Researcher: The target is a transposase DDE domain-containing protein from Selenomonadaceae: MLFAGLRLEVRRFFGTIMLMLGDRGYSRADRKQMIRSSGLIEKCRDYDSATYVLHYNVEDWCDYMVNGNKWPRTPEERQRYSCWH

The starting design is a 93-residue minibinder: SLLKLFLGLQKLYEKYKGDPKAKEFFEKEFEFIIDTIEEIDDSVTEKEIMKKFIKIAVPDLGKVSSEVRKDVKQVIKDALKEAGFDDLLKLLN

Backbone model:
């Protein structure tokens, strides 16, 4: 299981990402690889790091992954993501 | 869509999680949905996933209050109608 060992709140978050990426047209294999390569699973194994990840909307993380694991650079978007560790 | 269903159930969870029987219901159903979307082959349709979920969830609704049951059924109905799966509405009875 890709999300094994994560608490339910975090698994719900990743489940939502899986569904939202699916609605954007990505295959299940591609969605898993996008999530795996984002580093978010490893961040969420630590309780405090998971809190920072869950601070952002699911759409924000989907955009991050689609954008090659990079945050958008507009002033408004930088302000929105200013709490990113 | 399955996304609409999952998001609707999460909103109801936040509303009712102070009720232990409702909390137990939602957490069990979330586990099923999450495990399904992790494991299911791309060839399994969204309709097949929603149908299987409804068949598991409807009996579990007997364990919660009528208020929770009504709201959950409405979330399911809305998601089925939005997806065009109206033939599955009969499973809610």
């Amino acid at each position: 299981m890709l999300f094994a060992g994560l608490r339910l709140e975090v698994r719900r978050f990743f489940g939502t990402i899986m569904l939202m990426l699916g609605d954007r047209g990505y295959s299940r294999a591609d969605r898993k690889q996008m999530i795996r390569s984002s580093g978010l699973i490893e961040k969420c194994r630590d309780y405090d790091s998971a809190t920072y990840v869950l601070h952002y909307n699911v759409e924000d993380w989907c955009d991050y992954m689609v954008n090659g694991n990079k945050w958008p650079r507009t002033p408004e978007e930088r302000q929105r993501y200013s709490c990113w560790h | 869509s399955l996304l609409k269903l999952f998001l609707g159930l999460q909103k109801l969870y936040e509303k009712y999680k102070g009720d232990p029987k409702a909390k137990e219901f939602f957490e069990k159903e979330f586990e099923f949905i999450i495990d399904t979307i992790e494991e299911i082959d791309d060839s399994v349709t969204e309709k097949e996933i929603m149908k299987k979920f409804i068949k598991i969830a409807v009996p579990d609704l007997g364990k919660v209050s009528s208020e929770v049951r009504k709201d959950v059924k409405q979330v399911i109905k809305d998601a089925l109608k939005e997806a065009g799966f109206d033939d599955l509405l009969k499973l809610l009875n």

How does it sit?

Modeller: Its first two helices lie against the target's helical stretch from Leu8 to Asp23. The second helix also reaches the target's N-terminus, and the following loop meets target Arg28 and Arg31. All structures and outcomes here are a model's predictions rather than measurements, and real binding may differ.

Researcher: What does Glu27Tyr/Glu39Ala do? These glutamates rest against target Leu8 and Met1, respectively.

Modeller: By the model, the variant is less likely to bind than the start. Tyr27 still meets Leu8, but Ala39 leaves Met1 and only grazes target Arg28 and Lys32. That lost packing may be the cost.

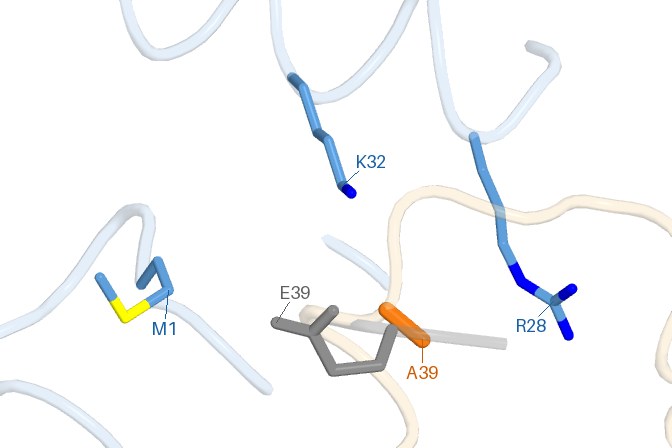
Glu39Ala, with the old side chain gray, the new one orange, and target Met1, Arg28 and Lys32 blue. Only one of the repeated predictions is pictured each time, with dashes for its possible hydrogen bonds; a bond that most other predictions lack is treated as absent in the text.

Researcher: And Glu14Ala/Phe30Tyr/Glu39Lys? Glu14 forms a salt bridge with target Arg12, Phe30 lies against that arginine, and Glu39 touches target Met1.

Modeller: Predicted binding becomes far less likely. The model cannot place this binder reliably, so there are no new contacts to explain why.

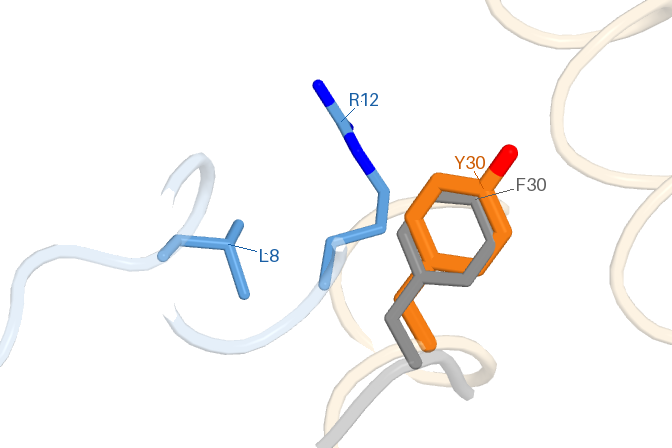
Phe30Tyr with target Leu8 and Arg12.

Researcher: Binder Gln10 hydrogen-bonds to target Arg12 and Thr16, while Ile37 sits against target Met18 and Leu19. What about Gln10Asn/Ile37Leu?

Modeller: The model rates it less likely to bind. Leu37 keeps both partners, but Asn10 holds only Arg12, perhaps being too short to bridge to Thr16.

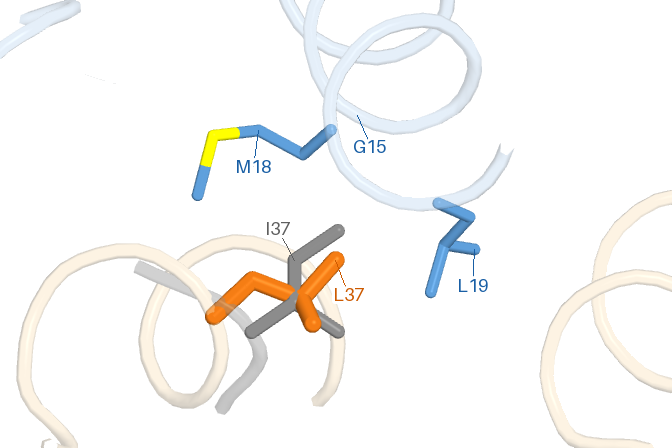
Ile37Leu with target Gly15, Met18 and Leu19.

Researcher: How does Ile40Thr/Asp41Ile/Asp42Ile fare? In the binder's loop, Ile40 and Asp41 graze target Arg28, while Asp42 bonds to its backbone and pairs with target Arg31.

Modeller: It comes out less likely to bind in the prediction. Thr40 brushes target Arg28 and Lys32, and the Ile41 backbone bonds to Arg28, but Ile42 has no lasting contact. Losing an acid beside two arginines plausibly hurts.

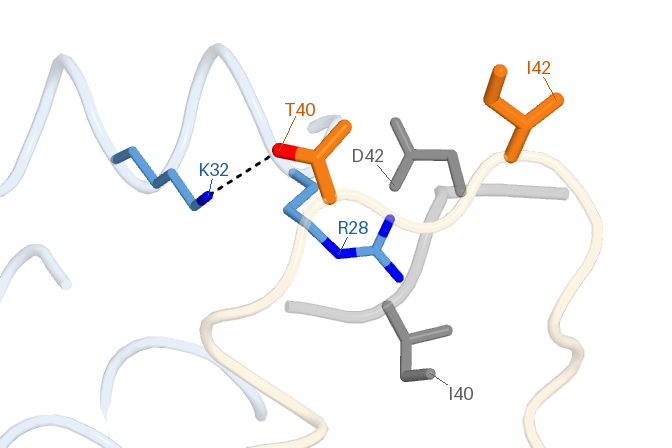
Asp42Ile and Ile40Thr with target Arg28 and Lys32, the old binder overlaid on the new pose.

Researcher: Take Gln10Asn/Glu31Asn/Glu39Lys. Gln10 spans target Arg12 and Thr16, Glu31 forms a salt bridge with target Arg11, and Glu39 meets target Met1.

Modeller: Against the start, it is modelled as less likely to bind. Lys39 retains Met1, Asn31 makes a neutral hydrogen bond to Arg11, and Asn10 again misses Thr16. That recurring loss is a suspect, though never isolated.

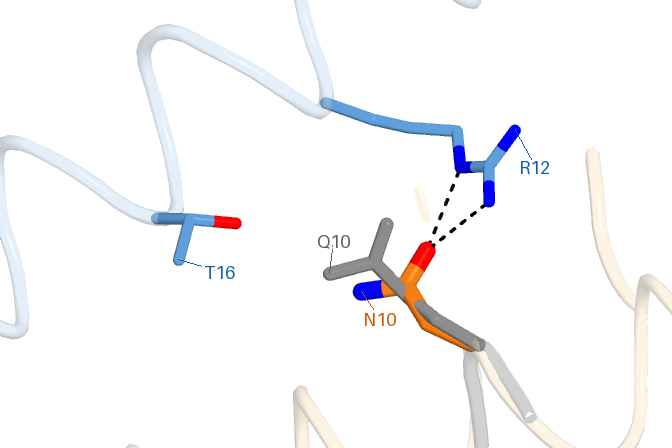
Gln10Asn with target Arg12 and Thr16.

Researcher: What about Phe6Asn/Gln10Asp/Ile40Tyr? Phe6 covers target Arg12, Gly15, Thr16 and Leu19, Gln10 bonds to Arg12 and Thr16, and Ile40 skims target Arg28.

Modeller: The model makes binding far less likely. Asn6 bonds to Thr16 and touches Leu19, Asp10 pairs with Arg12, and the Tyr40 backbone bonds to Arg28. Binder Leu3 also loses target Met20. The new polar contacts probably cannot replace the ring's broad packing.

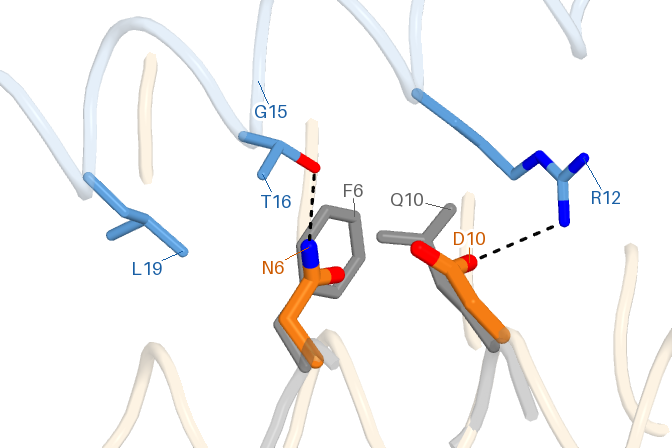
Phe6Asn and Gln10Asp with target Arg12, Gly15, Thr16 and Leu19.

Researcher: And Leu7Met/Ile40Thr? The old residues only brush target Thr16 and Arg28, respectively.

Modeller: This variant is more likely to bind, by the model, and becomes the current lead. Met7 remains marginal, but Thr40 hydrogen-bonds to Arg28 and, through its backbone, to target Lys32. Binder Glu38 gains packing and a bond to the backbone of target Leu2. These gains may outweigh binder Asp42 losing its packing on Arg28 and binder Glu46 nearing the like-charged target Asp23.

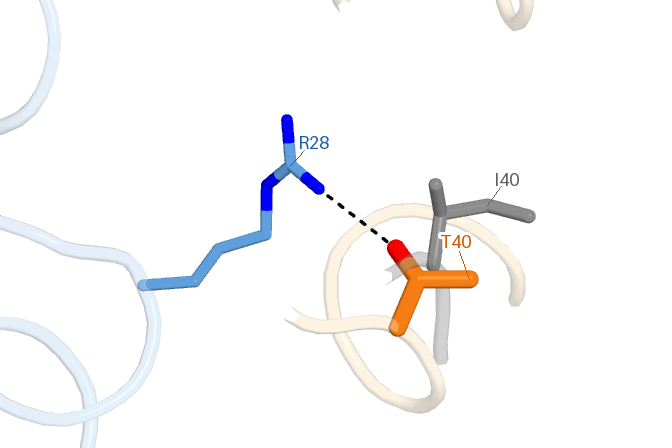
Ile40Thr with target Arg28.

Researcher: With both carried forward, what does Glu27Tyr/Ile37Asn do? Glu27 touches target Leu8, and Ile37 now covers target Gly15, Met18 and Leu19.

Modeller: Binding is predicted to be less likely than for the current lead. Tyr27 keeps Leu8. Asn37 bonds to target Arg28 but retains only Leu19 of its old patch, and binder Glu38, Thr40 and Val44 each lose a hydrogen bond. An amide probably suits that greasy patch poorly.

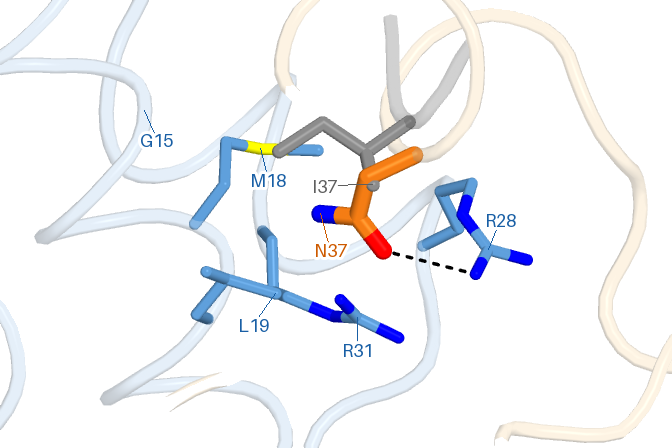
Ile37Asn with target Gly15, Met18, Leu19 and Arg28.

Researcher: Binder Tyr13 leans on target Arg12, and the Asp41 backbone bonds to target Arg28. What follows from Tyr13Trp/Asp41Pro?

Modeller: A design less likely to bind, by the model. Pro41 preserves the backbone bond and binder Asp42 regains packing on Arg28, but Trp13 hardly reaches Arg12. Binder Glu14 loses its salt bridge, and Glu38 and Thr40 lose hydrogen bonds. The bulkier ring or stiffer loop may shift the fit.

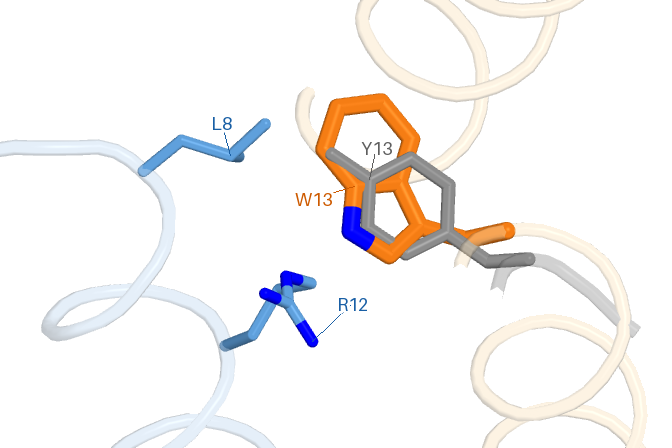
Tyr13Trp with target Leu8 and Arg12.

Researcher: Consider Phe6His/Glu14Asp/Glu38Met. Phe6 lies across target Arg12, Thr16 and Leu19, and Glu14 pairs with Arg12. Glu38 nestles against the target's first three residues, bonding to the backbone of its Leu2 and Phe3.

Modeller: The model finds this less likely to bind. His6 hydrogen-bonds to Thr16 and the Arg12 backbone, while Asp14 scarcely reaches Arg12. Met38 adds packing on target Met18 and Lys32 but drops the N-terminal hydrogen bonds. Losing both glutamates' polar contacts may be responsible.

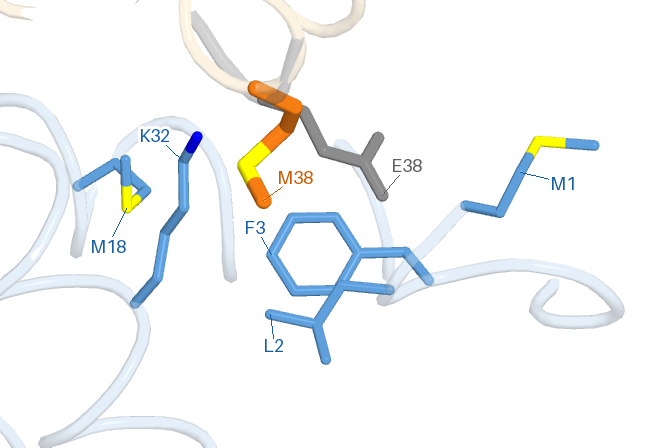
Glu38Met with target Met1, Leu2, Phe3, Met18 and Lys32.

Researcher: How about Leu2Ile/Glu38Asn/Thr40Asp? The binder's Leu2 touches target Leu19, Glu38 holds the target's N-terminus, and Thr40 bonds to target Arg28 and Lys32.

Modeller: It is expected to be less likely to bind. Ile2 keeps Leu19, and Asp40 trades its bonds for a salt bridge with Lys32. Asn38 touches target Phe3 without the N-terminal hydrogen bonds, and nearby packing thins. Those backbone groups may prefer a carboxylate.

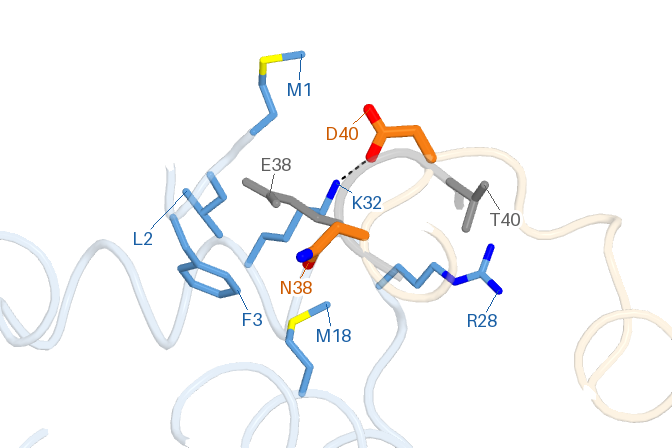
Glu38Asn and Thr40Asp with target Leu2, Phe3, Arg28 and Lys32.

Researcher: And Glu31Asn/Ile37Leu/Glu38Asp? Glu31 pairs with target Arg11, Ile37 covers target Gly15, Met18 and Leu19, and Glu38 holds the target's N-terminus.

Modeller: Binding becomes more likely, by the model, and all three join the current lead. Asn31 hydrogen-bonds to Arg11 while binder Asp35 takes over the salt bridge. Leu37 keeps Met18 and Leu19, and Asp38 preserves the glutamate's contacts. Since Asn31 and Leu37 also appear in earlier unfavorable variants, the gain may come from the shorter, less flexible acid or from the combination.

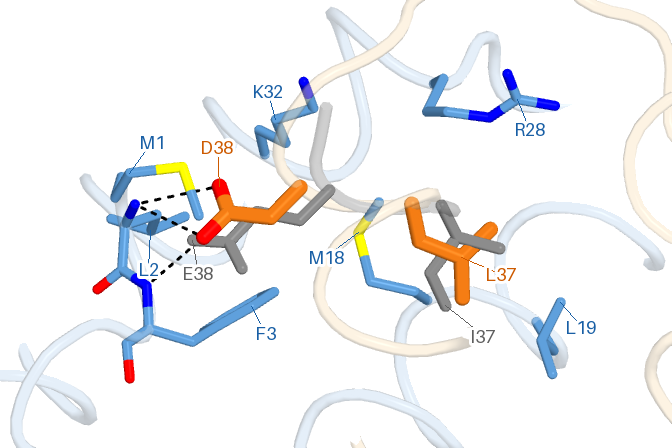
Glu38Asp and Ile37Leu with target Met1, Leu2, Phe3, Met18 and Leu19.

Researcher: From there, what does Gln10Ala/Phe30Val/Glu46Gln do? Gln10 bonds to target Arg12 and Thr16, Phe30 flanks Arg12, and Glu46 sits near target Asp23.

Modeller: It leaves the design less likely to bind in the model. Gln46 removes the like-charge pairing and Val30 still touches Arg12, but Ala10 loses both hydrogen bonds, and binder Tyr13 shifts from Arg12 to target Leu8. A looser hold on Arg12 probably outweighs any relief from repulsion.

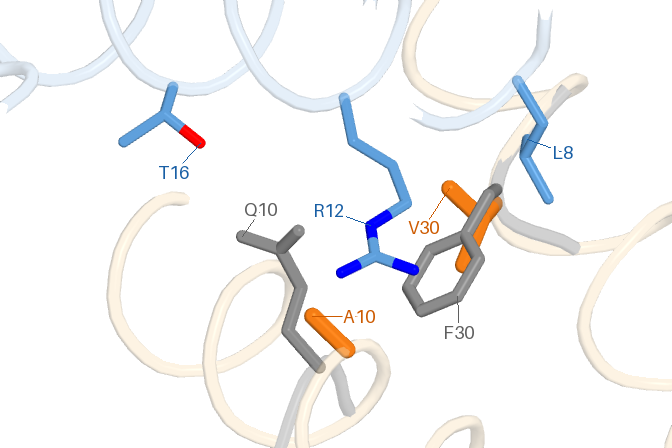
Gln10Ala and Phe30Val with target Leu8, Arg12 and Thr16.

Researcher: What of Phe6Leu/Gln10Val/Asp42Tyr? Phe6 and Gln10 engage the target helix around Arg12 and Thr16, while Asp42 contacts target Ser27, Arg28 and Arg31.

Modeller: Far less likely to bind, the model says. No dependable arrangement emerges, so I can only infer that replacing three well-connected residues together removes too much support.

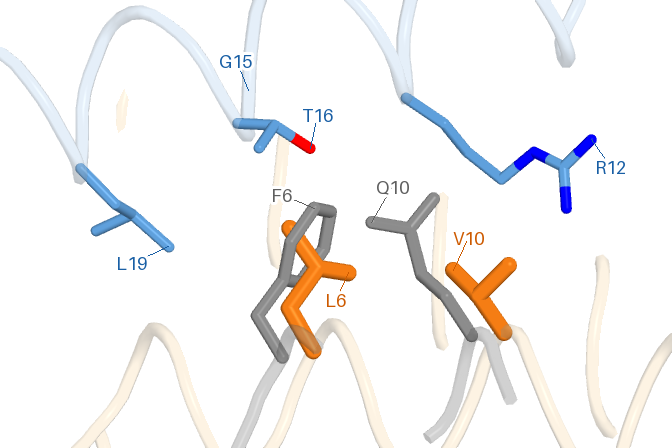
Phe6Leu and Gln10Val with target Arg12, Gly15, Thr16 and Leu19.

Researcher: And Phe30Tyr/Asn31Gln/Asp41Glu? Phe30 rests on target Arg12, Asn31 bonds to target Arg11, and the Asp41 backbone bonds to target Arg28.

Modeller: The prediction is that it is much less likely to bind. Those contacts persist, and Glu41 adds bonds to target Ala29 and Lys32, while binder Asp42 pairs with Arg28. However, binder Gln10 loses Arg12, and Asp35 loses its bridge to Arg11. The loop's gains apparently cannot compensate, though the contacts hardly explain so large a drop.

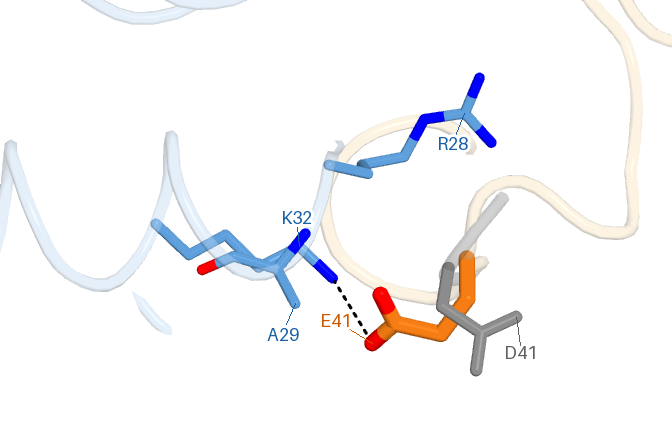
Asp41Glu with target Arg28, Ala29 and Lys32.

Researcher: What happens with Leu2Tyr/Glu27Trp/Asp42Thr? Binder Leu2 and Glu27 touch target Leu19 and Leu8, respectively, and Asp42 engages target Ser27, Arg28 and Arg31.

Modeller: Modelled binding is far less likely. Both rings keep the old partners, and binder Asp38 gains a salt bridge with target Lys32. But Thr42 only skims target Arg28 and Ala29, binder Thr40 loses its hydrogen bonds, and Glu39 leaves target Met1. Removing the aspartate may unmoor the loop.

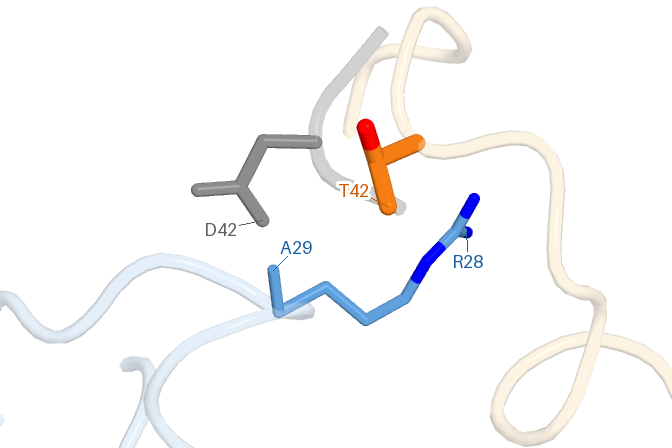
Asp42Thr with target Arg28 and Ala29, the old binder overlaid on the new pose.

Researcher: Which design is best overall?

Modeller: The current lead, carrying Leu7Met/Glu31Asn/Ile37Leu/Glu38Asp/Ile40Thr. The model is confident of its interface and rates it more likely to bind than the start: SLLKLFMGLQKLYEKYKGDPKAKEFFEKEFNFIIDTLDETDDSVTEKEIMKKFIKIAVPDLGKVSSEVRKDVKQVIKDALKEAGFDDLLKLLN

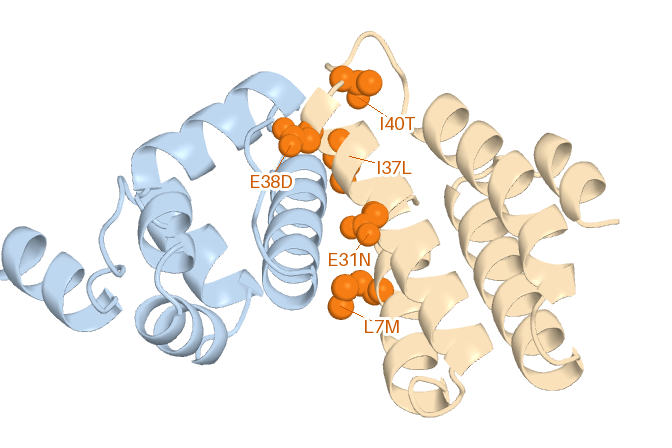
The final complex, with the target pale blue, the binder pale orange, and side chains that differ from the start as orange spheres.

Researcher: What does this target want from a binder?

Modeller: Substitutions always come in groups here, so individual preferences are inferred. Along the target helix, the predictions favor binder Phe6 for broad packing, Gln10 to span target Arg12 and Thr16, and a branched hydrophobic residue at 37 against target Met18 and Leu19. Binder Tyr13, Glu14 and Phe30 surround Arg12, while Asn31 and Asp35 share target Arg11.

They also favor an acid at binder position 38 for the target's N-terminal backbone, threonine at 40 for target Arg28, and aspartate at 42 for target Arg31. They argue against shortening Gln10 or Glu14, replacing Phe6 or Phe30, making position 37 polar, or removing the acids at 38, 39 and 42. Large rings at 27 show no benefit, and extra salt bridges do not appear to repay the loss of established contacts.